# Designing an antibody Fv against the SH2 domain of adapter protein D

The target is the SH2 domain of mouse SH2 domain-containing adapter protein D.

Target sequence: WFHGPLSRAEAENLLSLCKEGSYLVRLSETRAQDCILSLRSNQGSMHLKFARTRENQVVLGQHSGPFPSIPELVLHYSARPLPVQGAEHLALLYPV

Starting Fv, numbered sequentially along each chain: VH: QVQLQESGAEVMKPGASVKISCKATGYTFTDAIMEWMKQRPGGGLEYIGEIIPLSGLAYYNEKFKGKATFTADTSSNTAYMQLSSLTSEDSAVYYCARLHRGDSYWGQGTTLTVSS VL: DIELTQSPATLSVTPGDSVSLSCRASQSVKRFLHWYQQKSHEPPRLLIKYASTLASGIPSRFSGSGSGTDFTLSINSVETEDFGMYFCGQNSSLPTTFGGGTKLEIK

Computed backbone of the complex, before any changes:
């Protein structure tokens, strides 16, 4: 599910034929240090930036708990509602 | 094919501790969450908590904090739950369950009997 | 904690009957409601995930519906192998919680 450098448009092309709950993680091509979660919803693709806390933990949006790394965060949300407004009906079900 | 093999039935005295094992086969152990549940005779199911074997990060239901402790050994693909300071209230069947992409697969259960 | 209330507590039917089991949540769980079957001396088995998605290997006579707080498990033409306990469970909010169960028994 990790794709390295991948543009938003390329991520959307990969997700365009996928069912709701399909996702990938990519590196931003315009902000090279940013990791992006790209996911398919019933209203199209969404793109969410991972952030780090001062303790070097990973978060997704304002309401995610901190995790030691992106793989742990993805595992936690692989069965549960995403902690992001507008995506609370989605889980990370289908890695692309 | 996914299989979860739990350790055998235990009979324990009050105040003791027990460690229940759950050996996983048929999938990549670090690609899923391991949940733990309790089922008392005639009672419903209770969620104890879960562990992410990839890192050892655990979540405990508040009701079981201080009672249960989870560990995972990725070299043996085995998850463990330790129950401390046993009382008769801990007599139950304990299940491990693999949670992966919304799929839930349960072990056979470990019967724990705590008697004075 | 989100409370799940199942009804009825017991449902007595003849094989071939169609039945519906109810699960109600104390607050919205969206579609993060799952159904499990537990036969005597066996662990629970996942039947329906995310309110309405049939789990792998589960016969099509099982179906689920609902979202938010009100959910239904339906069994079209009950077979003898279907008797046992049925639980709903939610993982929309930690801790995961389960309903008290519905016993499906032969009439």
């Amino acid at each position: 599910w990790f794709h390295g450098p991948l543009s938003r448009a390329e991520a959307e092309n990969l997700l365009s034929l996928c069912k709701e709950g399909s996702y990938l993680v990519r590196l931003s091509e315009t902000r090279a240090q940013d990791c992006i979660l790209s996911l398919r919803s019933n209203q199209g693709s969404m793109h969410l930036k991972f952030a780090r806390t001062r303790e070097n933990q990973v978060v997704l949006g304002q309401h995610s708990g901190p995790f030691p790394s992106i793989p742990e965060l993805v595992l936690h949300y692989s069965a549960r509602p995403l902690p992001v407004q507008g995506a609370e009906h989605l889980a990370l079900l289908y890695p692309v | 094919q996914v299989q979860l093999q739990e350790s055998g039935a235990e009979v324990m005295k009050p105040g003791a501790s027990v460690k229940i094992s759950c050996k996983a086969t048929g999938y990549t152990f670090t690609d899923a969450i391991m949940e733990w549940m309790k089922q008392r005779p005639g009672g419903g199911l209770e969620y104890i908590g879960e562990i992410i074997p990839l890192s050892g990060l655990a979540y405990y239901n508040e009701k079981f904090k201080g009672k249960a402790t989870f560990t995972a050994d990725t070299s043996s693909n085995t998850a463990y739950m330790q129950l401390s300071s046993l009382t008769s209230e801990d007599s139950a069947v304990y299940y491990c369950a693999r949670l992966h992409r919304g799929d839930s697969y349960w072990g056979q259960g470990t019967t724990l009997t705590v008697s004075s | 904690d989100i409370e799940l209330t199942q009804s009825p507590a017991t449902l007595s039917v003849t094989p071939g009957d169609s039945v519906s089991l109810s699960c109600r949540a104390s607050q919205s769980v969206k579609r993060f409601l799952h159904w499990y079957q537990q036969k005597s001396h066996e662990p629970p088995r996942l039947l329906i995930k995310y309110a309405s998605t049939l789990a792998s290997g589960i016969p099509s006579r099982f179906s689920g519906s609902g979202s938010g707080t009100d959910f239904t498990l339906s069994i079209n033409s009950v077979e003898t192998e279907d008797f046992g306990m049925y639980f709903c469970g939610q993982n929309s909010s930690l801790p995961t919680t389960f309903g008290g169960g519905t016993k499906l028994e032969i009439k």

All structures and effects on binding described here are computed predictions, not measurements.

## The contacts around target A79 and R80

The first variant makes the change L99I in heavy-chain CDR-H3, where L99 rests against target A79. The modelled interface is about as good as before, so the starting design remains the parent sequence, the best so far and the base for further changes. Isoleucine only grazes A79, and light-chain F32 loses its own contact with that alanine, which suggests some latitude in the packing here.

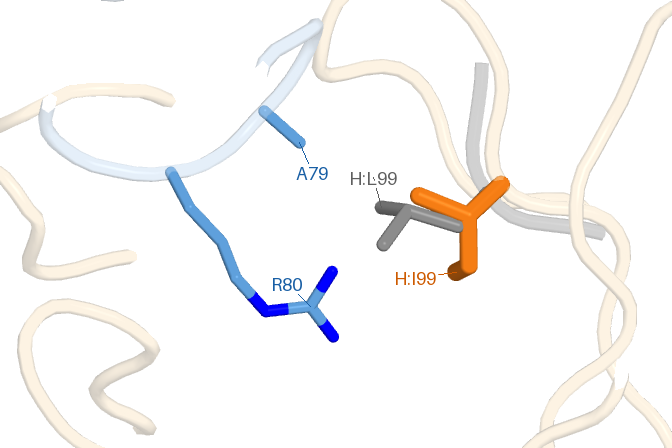
Heavy-chain L99I near target A79 and R80, with the old side chain gray, the new one orange and target residues blue. Each close-up shows one of several predicted models, with close polar atoms joined by dashes; a bond that most other predictions lack is treated as absent in the text.

The next variant combines light-chain K30Y and Y50F. K30 lies against target E88, while Y50 touches target L93 and hydrogen-bonds to the backbone of target A79. Predicted binding hardly moves, and neither change is kept. Both new rings preserve the packing, but phenylalanine lacks the hydroxyl for the hydrogen bond. Light-chain N91 also loses its bond to A79, so these backbone bonds appear dispensable in this setting.

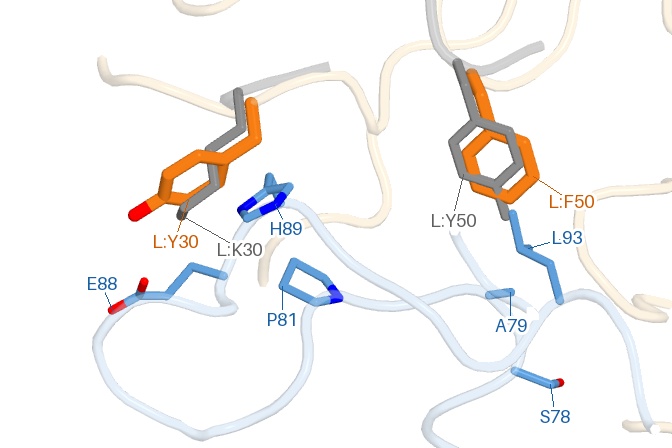
Light-chain Y50F and K30Y with target S78, A79, P81, E88, H89 and L93.

Heavy-chain E50 forms a salt bridge with target R80, and light-chain N91 bonds to the backbone of target A79. Changing them together, E50M and N91V, is expected to hurt, and the parent sequence stands. Methionine settles against target H76, valine makes only faint contact, and heavy-chain L54 and R101 lose packing. Heavy-chain E35 takes up a salt bridge with R80, apparently without making up for these losses.

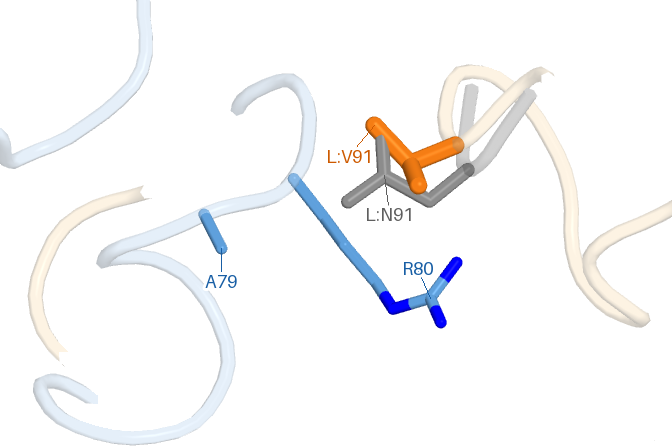
Light-chain N91V beside target A79 and R80.

Another variant pairs heavy-chain D31G with light-chain F32Y. D31 only brushes target L75, whereas F32 nestles among target A79, R80, P81, H89 and A91. The modelled interface deteriorates sharply, and the pair is dropped. No reliable binding arrangement is predicted, so new contacts cannot be read. Tyrosine's hydroxyl may crowd the site, but glycine could also loosen CDR-H1.

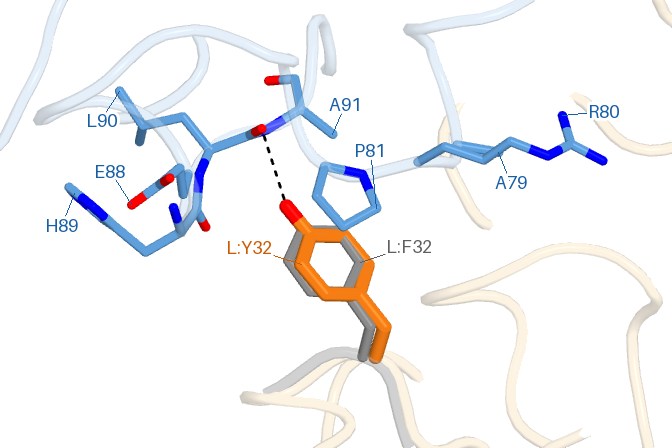
Light-chain F32Y among target A79, R80, P81, H89 and A91.

Heavy-chain I52V shortens a side chain that touches target E72, while light-chain N91L replaces the amide bonded to target A79. The predicted effect is neutral, leaving the parent sequence in place. Valine loses most of its contact, and heavy-chain L54 and L57 lose packing too. Gains may offset this: the new leucine's backbone hydrogen-bonds to target R80, which also acquires a salt bridge with heavy-chain E35 and packing from light-chain L94.

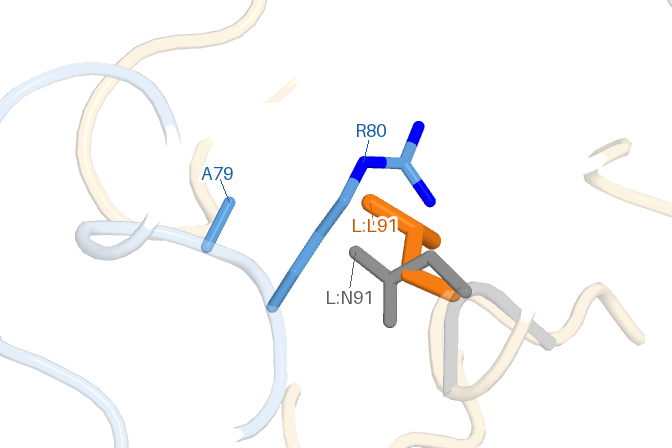
Light-chain N91L next to target A79 and R80.

Light-chain F32Y returns alongside heavy-chain E50S, altering both the ring beside target P81 and the salt bridge to target R80. This variant is expected to hurt badly and is discarded. The Fv cannot be placed on the target with confidence. Two such results with F32Y cast suspicion on the hydroxyl, although neither isolates it, and serine cannot form the salt bridge.

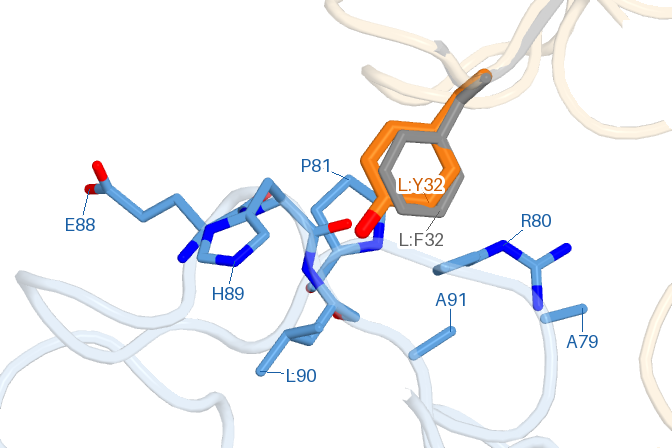
Light-chain F32Y, laid onto the earlier design's pose, with target A79, R80, P81, H89 and A91.

Light-chain K30Y is now combined with light-chain N91R, at the positions touching target E88 and the backbone of target A79, respectively. The modelled interface improves, and this variant becomes the parent sequence. Y30 spreads across target E88 and H89, a plausible benefit of its broad ring, though K30Y gives no net gain when paired with Y50F. R91 sits close to target R80, where like charges would ordinarily repel, and light-chain Y50 loses its bond to A79. The contacts do not fully explain the gain.

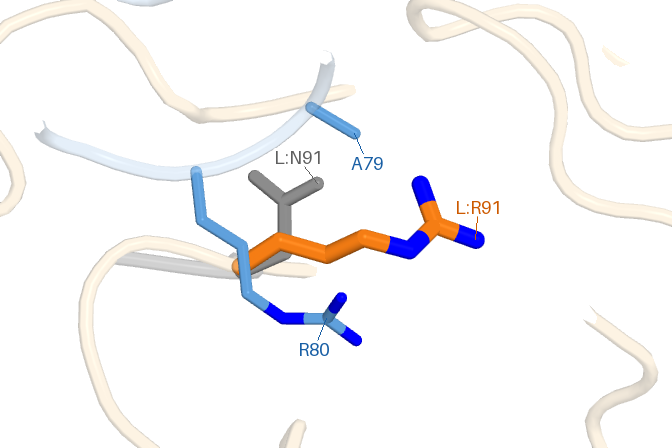
Light-chain N91R alongside target A79 and R80.

## The target helix and its flanking loops

Heavy-chain L57 leans on target F67, and light-chain L94 just reaches target H76 and R80. With the changes L57I and L94E, the modelled interface deteriorates, so neither is retained. Isoleucine shifts to target P68, while glutamate forms a salt bridge with R80. A new charge pair need not bring a net gain: the cost of stripping water from glutamate, or the lost F67 contact, may outweigh it.

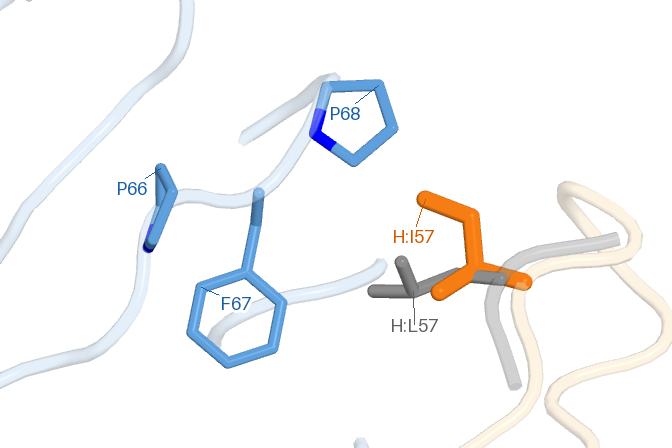
Heavy-chain L57I by target P66, F67 and P68.

Heavy-chain I33W enlarges a residue lying against L75 in the target helix, and light-chain F32M replaces the ring amid target A79, P81 and H89. Together they are expected to hurt severely and are set aside. The prediction gives no dependable arrangement of the complex. Tryptophan may be too large, or flexible methionine may be a poor substitute for a flat ring.

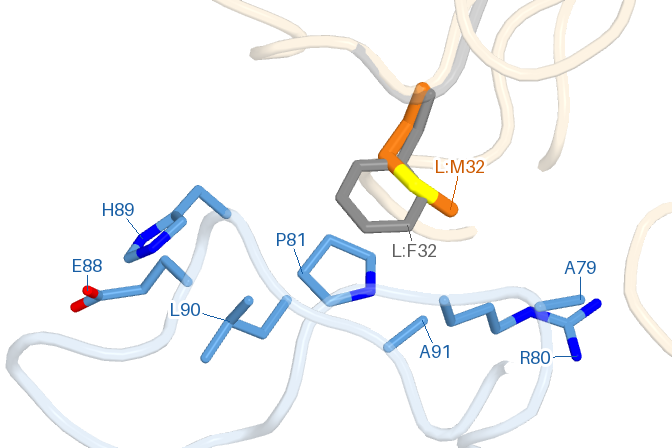
Light-chain F32M, superimposed on the earlier design's pose, with target A79, R80, P81, H89 and A91.

The following variant joins heavy-chain I33W to heavy-chain R101Y, replacing residues that touch target L75 and P95, respectively. Here the modelled interface deteriorates greatly, and the parent sequence is unchanged. Tryptophan meets target L75 and H76, while tyrosine hydrogen-bonds to target Y23 and lies against Y23, S78, L92 and L93. Heavy-chain S55 loses packing with target E72, but the otherwise richer contacts do not explain the result. Strain from the added bulk is one possibility.

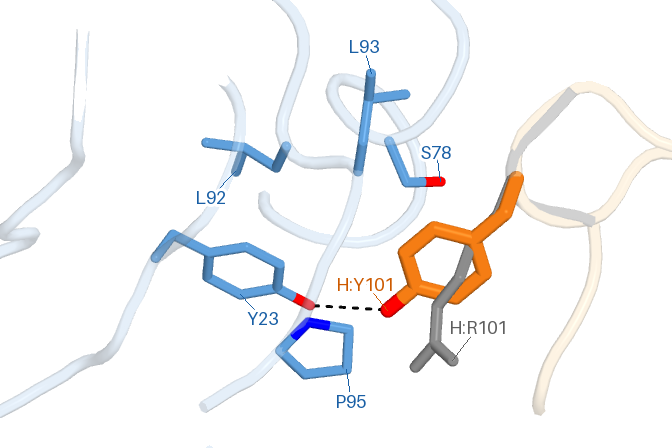
Heavy-chain R101Y with target Y23, S78, L92, L93 and P95.

Light-chain F32H alters the ring contacting target A79, R80, P81, H89 and A91, and light-chain L94Y replaces a leucine that skims target H76 and R80. The pair is expected to help, and both changes enter the parent sequence. Histidine keeps contact with P81 and H89 and hydrogen-bonds to the backbone of target E88. Tyrosine lies against H76 and R80, and light-chain R31 and Y50 gain packing. A compact polar ring may suit the loop, and an aromatic face may suit histidine and arginine, but the contributions cannot be separated.

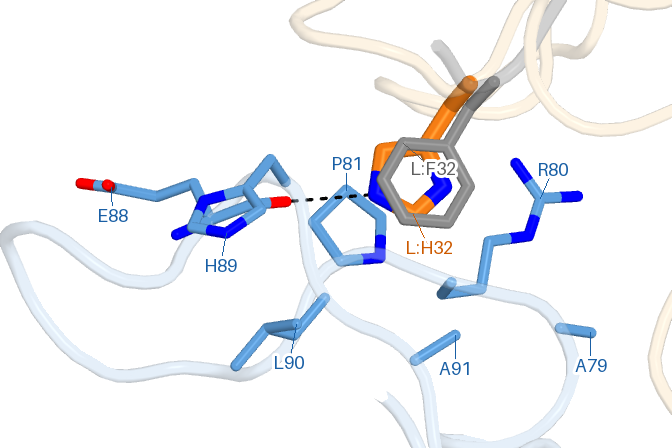
Light-chain F32H amid target A79, R80, P81, E88, H89 and A91.

## CDR-L3 beside target R80 and P81

Light-chain S92 has only marginal contact with target P81, while light-chain T96 hydrogen-bonds to target R80. The variant carrying S92Y and T96Q is expected to hurt and is not adopted. Tyrosine now covers P81, but glutamine scarcely reaches R80, and light-chain R31 loses contact with target H89. Although light-chain Y94 gains a hydrogen bond to R80, the lost threonine bond may matter more.

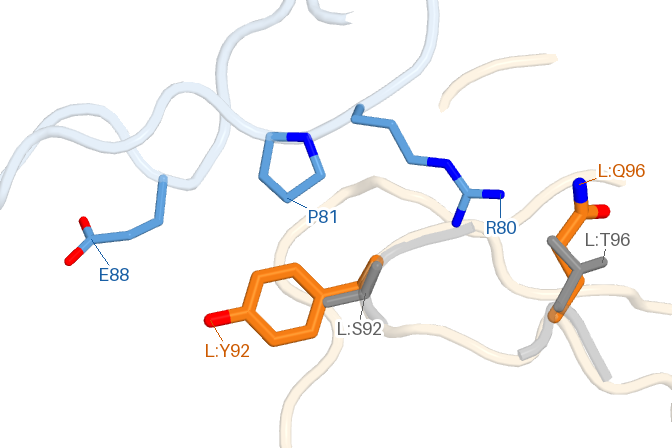
Light-chain S92Y and T96Q near target R80, P81 and E88.

The single change S93E puts an acid at a light-chain position on the fringe of target R80. The modelled interface holds steady, and serine stays. Glutamate forms no salt bridge, probably because it is too poorly placed to exploit the opposite charge. Elsewhere, heavy-chain S55 gains a backbone hydrogen bond to target E72, while heavy-chain R101 loses contact with target L93.

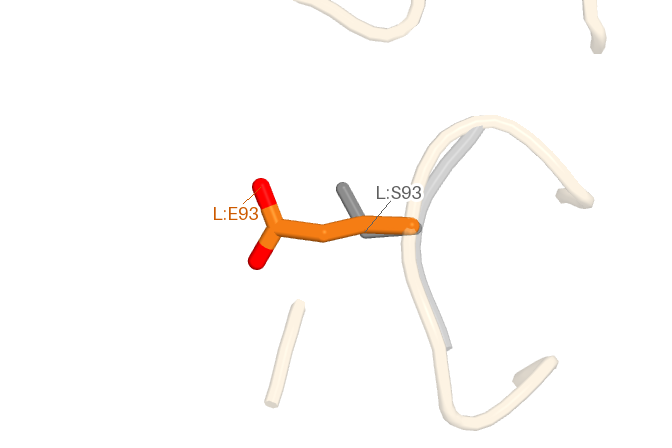
Light-chain S93E, with no target residue close enough to be drawn.

## The heavy-chain loops and their light-chain partners

Heavy-chain I33Y and I52L both face the target helix. In the current parent sequence, I33 lightly touches target L75 and A79, and I52 rests on target E72. The modelled interface deteriorates, so both isoleucines remain. Tyrosine engages target L75 and H76, and leucine spans E72 and L75, but heavy-chain L54 loses target P71. As with tryptophan, a large ring at position 33 may disturb how the neighbouring loops sit.

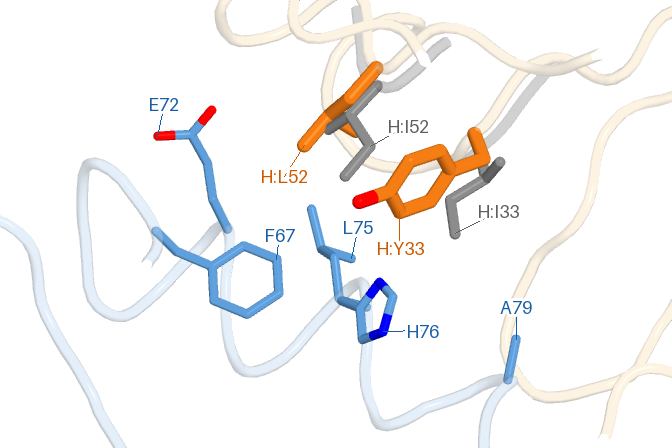
Heavy-chain I33Y and I52L with target F67, E72, L75, H76 and A79.

Heavy-chain A32L enlarges a residue that grazes target L75. It comes with light-chain H32I, at the ring that touches target P81 and H89 and bonds to the backbone of target E88. These changes are expected to hurt greatly and are rejected. No trustworthy complex emerges. Isoleucine offers neither a ring nor a side-chain hydrogen bond, a likely liability, though leucine could also distort CDR-H1.

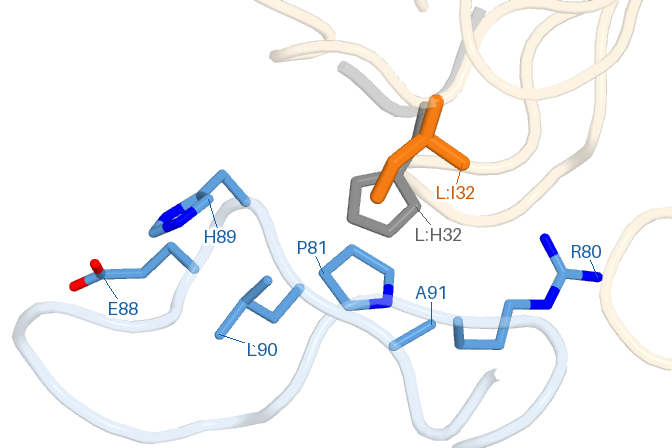
Light-chain H32I among target R80, P81, E88, H89, L90 and A91.

Heavy-chain G102M adds a side chain in CDR-H3, where glycine hardly reaches target S78 and L93. The modelled interface improves, and M102 joins the parent sequence. Methionine lies against target A79 and L93, probably filling nonpolar space that glycine leaves open. The effect spreads through the heavy chain: I52 gains contact with target F67 and S55 with target P68, while L54 and R101 lose some packing. Because this change is made alone, the gain can be assigned to it.

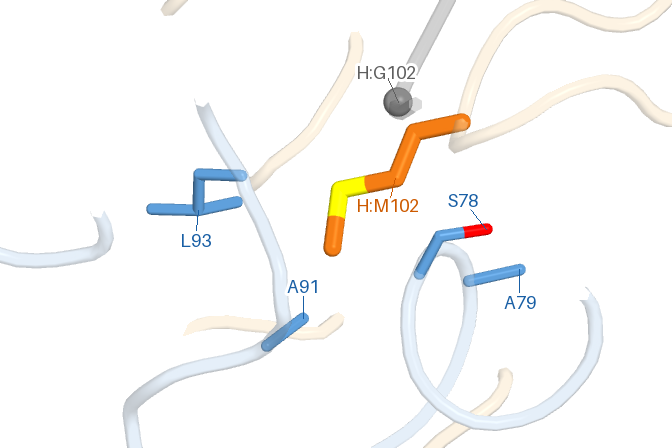
Heavy-chain G102M beside target S78, A79, A91 and L93.

Heavy-chain S55 touches target P68 and hydrogen-bonds to target E72, while light-chain R91 lies against target R80 despite their like charges. With S55A and R91G, the modelled interface deteriorates steeply, and the parent sequence is retained. Alanine touches E72 without the hydrogen bonds, and glycine offers R80 only a backbone bond. Heavy-chain I52 loses target F67, and light-chain Y94 loses its bond to R80. Either the serine's polar contacts or the arginine's packing could be important.

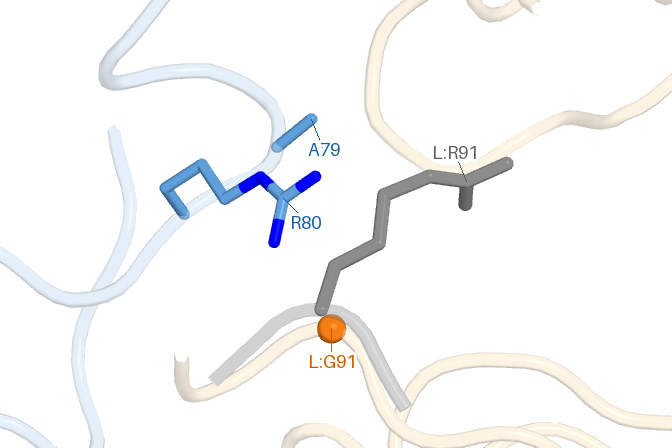
Light-chain R91G near target A79 and R80.

## The whole interface

The best design carries heavy-chain G102M and light-chain K30Y, F32H, N91R and L94Y. Its interface is confidently modelled and greatly improved over that of the starting design.

Final sequence: VH: QVQLQESGAEVMKPGASVKISCKATGYTFTDAIMEWMKQRPGGGLEYIGEIIPLSGLAYYNEKFKGKATFTADTSSNTAYMQLSSLTSEDSAVYYCARLHRMDSYWGQGTTLTVSS VL: DIELTQSPATLSVTPGDSVSLSCRASQSVYRHLHWYQQKSHEPPRLLIKYASTLASGIPSRFSGSGSGTDFTLSINSVETEDFGMYFCGQRSSYPTTFGGGTKLEIK

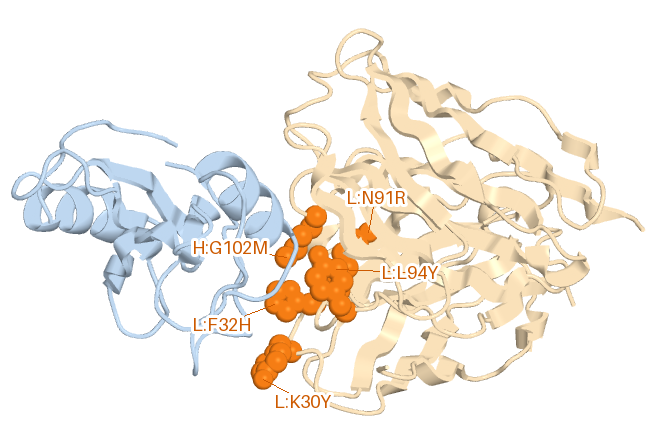
The whole final complex, with the target pale blue, the binder pale orange and side chains that differ from the start as orange spheres.

The predictions favor a binder that surrounds target R80 with varied chemistry: an acid at heavy-chain 50, a tyrosine at light-chain 94 that also engages target H76, and a hydrogen-bonding threonine at light-chain 96. Arginine at light-chain 91 is accommodated, perhaps because its packing offsets the repulsion. Near target P81, E88 and H89, the favored design has tyrosine at light-chain 30 and a compact ring at light-chain 32, where histidine can bond to the target backbone.

In the heavy chain, the clearest single preference is for methionine at 102, giving nonpolar contact with target A79 and L93. The predictions also favor keeping aliphatic residues at 33, 52 and 57 against target L75 and F67, and a small hydrogen-bonding side chain at 55 facing target E72.

They disfavor variants with large aromatics at heavy-chain 33, with tyrosine or a ringless side chain at light-chain 32, or without the polar groups at heavy-chain 50 and 55 and light-chain 96. These cautions rest on paired changes, so each is tentative. Adding acids near target R80 brings no predicted gain in the variants tried, and extra contacts alone are no assurance of a better modelled interface.